# Editing a nanobody against aspartate decarboxylase

The target is aspartate decarboxylase from Fluviicola, possibly one domain of it: MINLLKSKIQELVVSESSLDYPGSISLPIELIRMANLTEFEQVFVNNKTSGARISTYVVLSKQNGFVSLNGAASHHFKKGDIIHVLSYRMVDEAEAPRFRPTLVRANDKNEVIEAIPYFI

The starting binder is a nanobody: QVQLQESGGGLVQPGGSLRLSCAASGSLDDDYQVGWYRQVPGKERELVATIVGGTYTAFADSARGRFTISRGNAKNTVYLQMNNLKPEDTAVYYCWSWDRRYQIYSTWGQGTQVTVSS

Numbering runs sequentially along each chain, without antibody conventions. All structures and effects on binding here are computed, and none has been tested experimentally.

The nanobody's CDR2 meets the target's helical I29, R33 and M34. CDR3 reaches K6, N36, R89 and the stretch from R98 to T102, while the framework lies against the target's tail around E114 to I116.

## Q33W, R100Y and Q103D

Binder Q33 hydrogen-bonds to the backbone of target A115, and binder R100 to those of R33 and M34. Binder Q103 bonds to target K6, R89 and R100. Is this variant predicted to be the better binder?

No, it is predicted to be far worse, with no reliable placement on the target. Three hydrogen-bonding side chains change together, so none can be singled out.

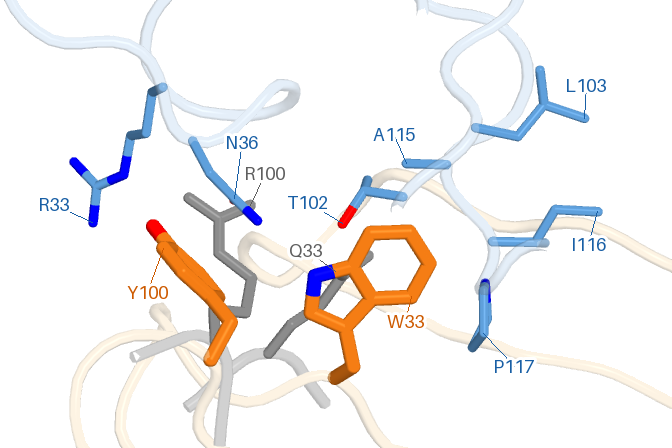
R100Y and Q33W near target R33, N36 and A115, with old side chains gray, new ones orange and target residues blue. The close-ups each come from a single predicted structure, whose polar contacts are dashed; the text follows the consensus of the predictions, so the two can differ.

## R100Q, I104L and Y105V

Besides its backbone bonds, binder R100 contacts target N36. Binder I104 rests on target R98, and Y105 on target R100 and F119. Is the variant expected to hold on as well as before?

Yes, and even better, so it becomes the running best. Q100 keeps the N36 contacts, and L104 and V105 both lie against target R98. Framework Y37 and R64 gain bonds to the target's backbone at A115 and V112. Smaller CDR3 side chains may let the whole nanobody settle differently.

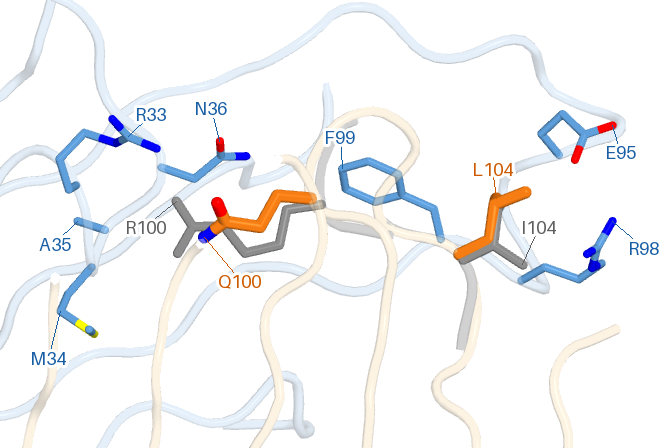
R100Q and I104L near target R33, N36 and R98.

## V52I and Q103I

Binder V52 touches target M34. Binder Q103 hydrogen-bonds to target K6, R89, R100 and now T102. If we make these edits, do we lose predicted affinity?

Yes, a great deal, and the binding mode becomes uncertain. Isoleucine cannot make glutamine's side-chain hydrogen bonds, a likely cost, though V52I may contribute.

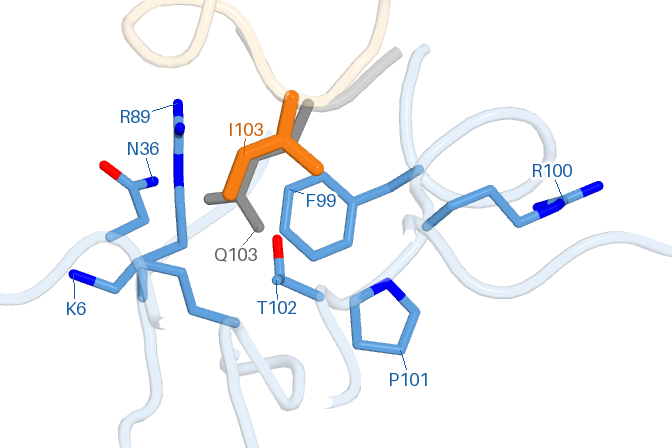
Q103I among target K6, R89, F99 and T102.

## A58W and Q103M

The binder's small A58 sits against target M34 and V112, while Q103 holds its polar network. Does this pair make a better predicted binder?

No, a far worse one, without a dependable pose. Methionine has glutamine's reach but lacks its amide, and tryptophan may be too large for position 58. Either could be responsible.

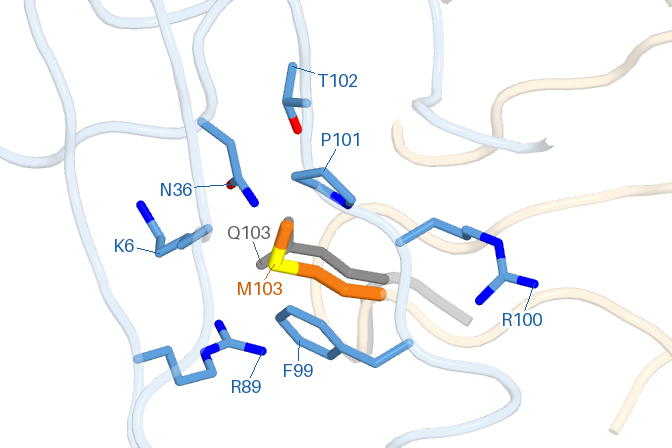
Q103M among target K6, R89, F99 and T102.

## W98H and Y102T

Binder W98 lies on target R100, T102 and P117, while binder Y102 only grazes R89 and F99. Does the modeled variant still hold on as well?

Yes, and even better, so both edits are carried forward. H98 and T102 touch the target only lightly, and binder V105 loses its contacts with target R98, but L104 adds E95 and F99. The contacts do not clearly explain the gain.

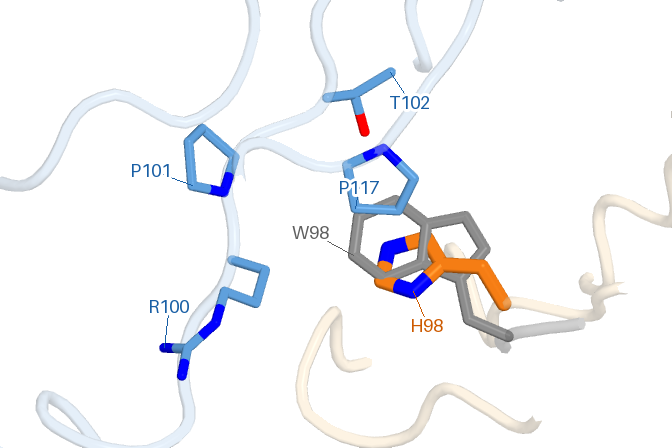
W98H near target R100, T102 and P117.

## T102G and L104Y

Binder T102 brushes target R89 and F99, and L104 nestles against E95, R98 and F99. Do these edits cost predicted affinity?

Yes, it falls sharply. G102 has no lasting contact, and Y104 moves to target K6, R89 and F99. Binder R101 loses its backbone bond to R89. A flexible glycine and a large ring may together rearrange the loop.

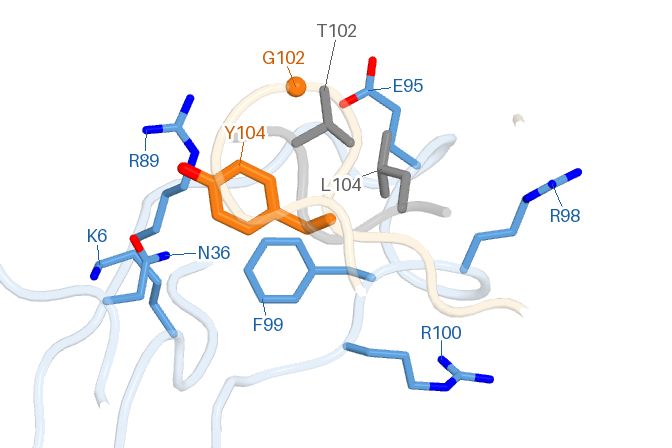
L104Y and T102G near target K6, R89, R98 and F99.

## Y56F and S106P

Binder Y56 covers target I29, E30 and R33, while S106 has no persistent partner. Is this variant predicted to bind better?

Yes, and it becomes the running best. F56 covers the same residues without the hydroxyl, and P106 meets target R100. Binder Q100 gains a bond to target T102 and V105 regains its backbone bond to R98, though L104 loses E95 and F99. Proline may steady the loop, but neither edit is tested alone.

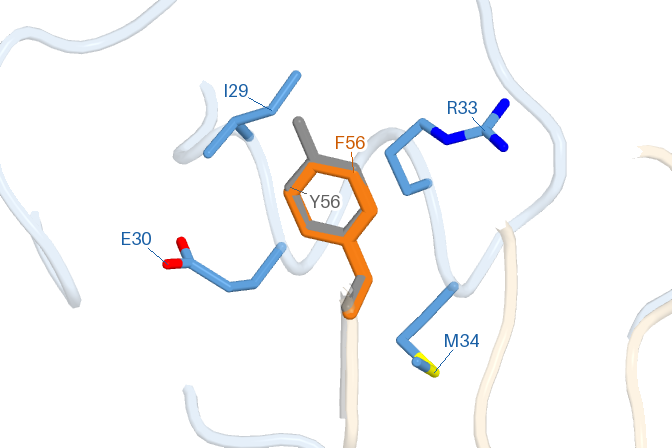
Y56F beside target I29, E30, R33 and M34.

## A58F and F59Y

Binder A58 contacts target M34 and V112, and F59 skims V112 and I113. Is the variant expected to keep its hold?

No, it holds on far less well. F58 adds target I113, but Y59 loses steady contact, and binder Y37, L47 and T50 lose interactions with A115, E114 and M34. Extra bulk at 58 may wedge the surfaces apart.

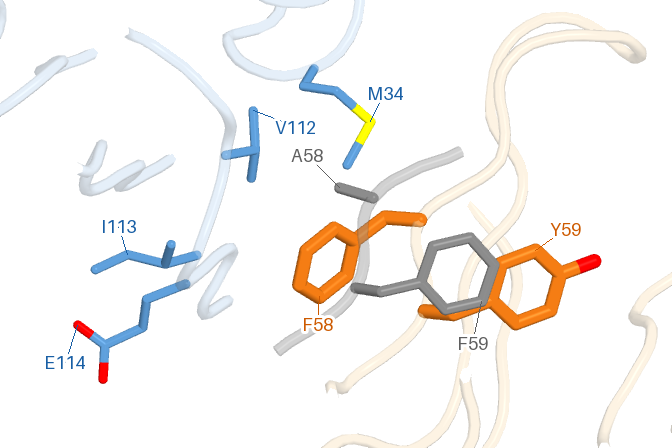
A58F and F59Y near target M34, V112 and I113.

## F56L and R101G

Binder F56 spans target I29, E30 and R33, and R101 bonds to R89 through its own backbone. If we make both edits, does computed affinity drop?

Yes, it falls. G101 keeps the backbone bond, but L56 reaches only R33. Binder R64 gains a salt bridge to target E111, while binder D61 comes close to that same negative charge. Leucine probably covers the helix less well than a ring, and glycine may loosen CDR3.

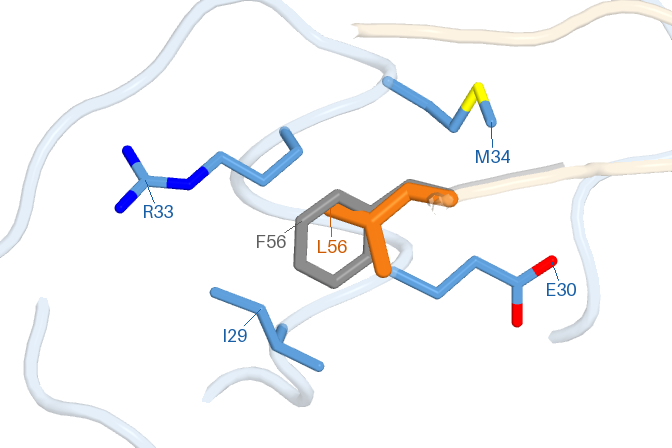
F56L beside target I29, E30, R33 and M34.

## T57M and L104K

Binder T57 is at the edge of target M34, and L104 leans on target R98. Does the prediction favor this variant?

No, it is comparable, and the running best stays. M57 remains peripheral, K104 only brushes E95 and R98, and binder H98 gains a bond to the backbone of target R100. Position 104 may be exposed enough to accept a charge.

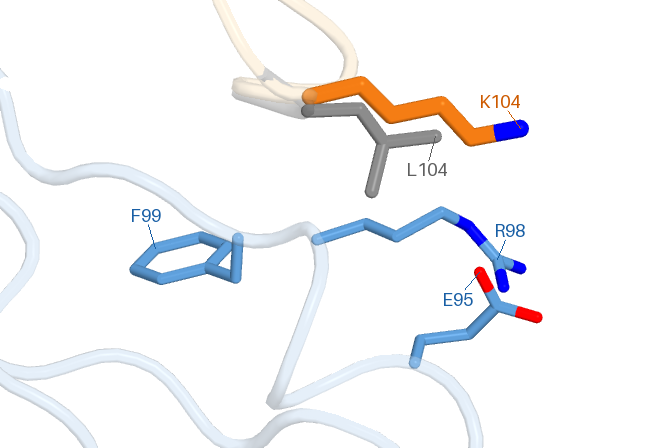
L104K near target E95, R98 and F99.

## L104I and V105L

Binder L104 and V105 both touch target R98, with V105 also bonding to its backbone and contacting target R100. Is the variant modeled to hold on as well?

Yes, just as well, leaving the running best unchanged. These contacts survive, and L105 also reaches target I120. Similar aliphatic side chains seem to do the same job here.

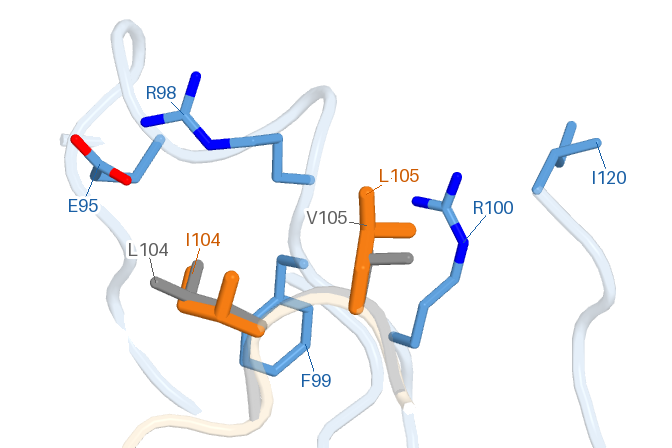
V105L and L104I near target R98, R100 and I120.

## T57E, Q100T and L104D

Binder T57 grazes target M34, Q100 bonds to target N36 and T102, and L104 rests on R98. Do we lose predicted affinity?

No, it is kept, and the running best stands. E57 stays peripheral and D104 forms a salt bridge with target R98. T100 retains N36, but binder positions 100 and 103 both lose their bonds to target T102. Gains and losses may cancel.

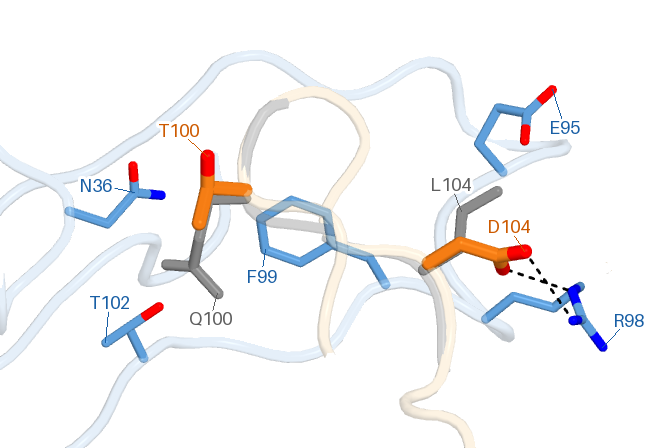
Q100T and L104D near target N36, R98 and T102.

## F59W and Q100D

Binder F59 lightly touches target V112 and I113, while Q100 links target N36 and T102. Is this the better predicted binder?

No, it is far worse and has no trustworthy docked position. Tryptophan may crowd the interface, or aspartate's charge may be poorly accommodated beside N36.

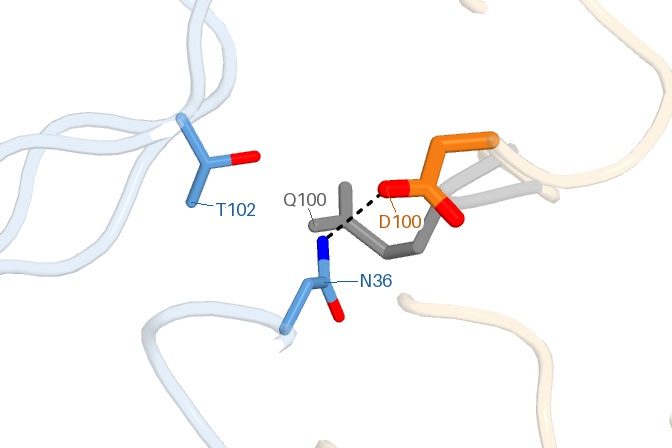
Q100D near target N36 and T102.

## F56P, F59L and L104V

Binder F56 lies across target I29, E30 and R33, F59 skims V112 and I113, and L104 meets R98. Is the hold expected to survive?

No, it is much weaker, and no pose is convincing. Proline removes the aromatic ring and could distort CDR2, although the other edits may share the cost.

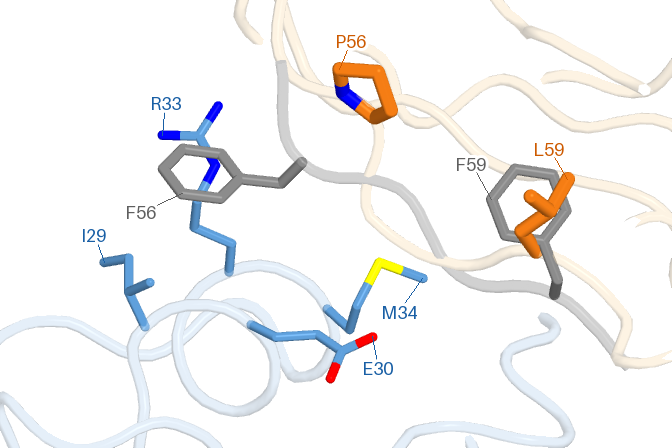
F56P and F59L, with target I29, E30, R33 and M34 drawn.

## F56Y and Q100R

These edits restore two starting residues. Binder F56 currently covers target I29, E30 and R33, and Q100 bonds to target N36 and T102. Does reverting lower predicted affinity?

Yes, it falls. Y56 adds target M34, and binder R100 bonds to R33 and N36 but not T102. Binder Y37, T50 and V52 lose interactions with A115, M34 and R33. Local gains may come at the price of a poorer overall fit.

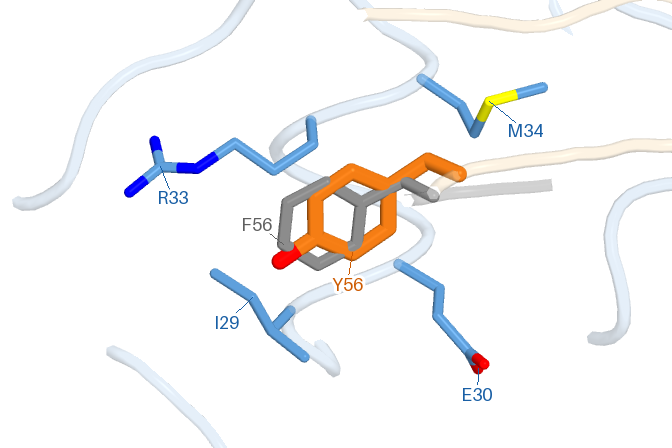
F56Y beside target I29, E30, R33 and M34.

## Q33L, H98W and V105L

Binder Q33 makes faint contact with target M34 and T102. Binder H98 touches target R100, and V105 touches target R98 and R100. Is this variant predicted to bind better?

No, it is predicted worse. L33 reaches target A115 and I116, W98 spreads over target R100 to T102 and P117, and L105 keeps the valine's contacts. However, binder Y37 loses its A115 bond, and T50 and A58 leave M34. Since L105 was tolerated earlier, the edits at 33 and 98 are the likelier causes.

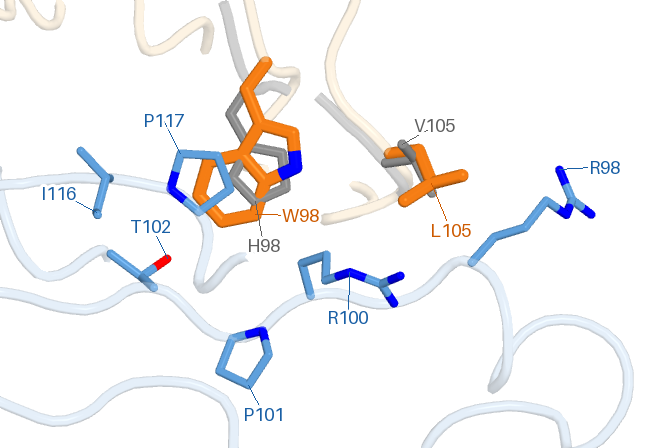
H98W and V105L near target R98, R100 and P117.

## The resulting design

The overall best carries Y56F, W98H, R100Q, Y102T, I104L, Y105V and S106P. It is predicted to bind far better than the start, with a confidently modeled interface: QVQLQESGGGLVQPGGSLRLSCAASGSLDDDYQVGWYRQVPGKERELVATIVGGTFTAFADSARGRFTISRGNAKNTVYLQMNNLKPEDTAVYYCWSHDQRTQLVPTWGQGTQVTVSS

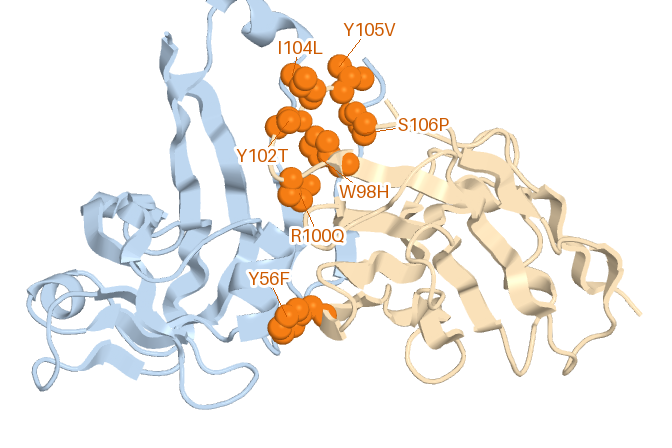
The final complex, with the target pale blue, the binder pale orange and the changed side chains as orange spheres.

## What this target wants

The predictions favor glutamine at binder position 103, where its amide can bond into the polar site around target K6, R89 and T102. Every variant replacing it fares far worse, though each carries other edits. Binder positions 100, 101 and 105 add backbone bonds to target N36, R89 and R98. Neutral, polar glutamine or threonine suits 100, valine or leucine suits 105, and the best design pairs these contacts with H98, T102 and P106.

Against the target's I29 to M34 helix, the models favor phenylalanine at binder 56 and compact residues at 52 and 58. Binder 57 and 104 are more forgiving, even of charge, although the variants with tyrosine or valine at 104 fare poorly.

The predictions argue against large rings at 58 and give no support for replacing F59. Above all, they disfavor added bulk that gains local contacts while pulling binder Y37 from target A115 and binder T50 from M34.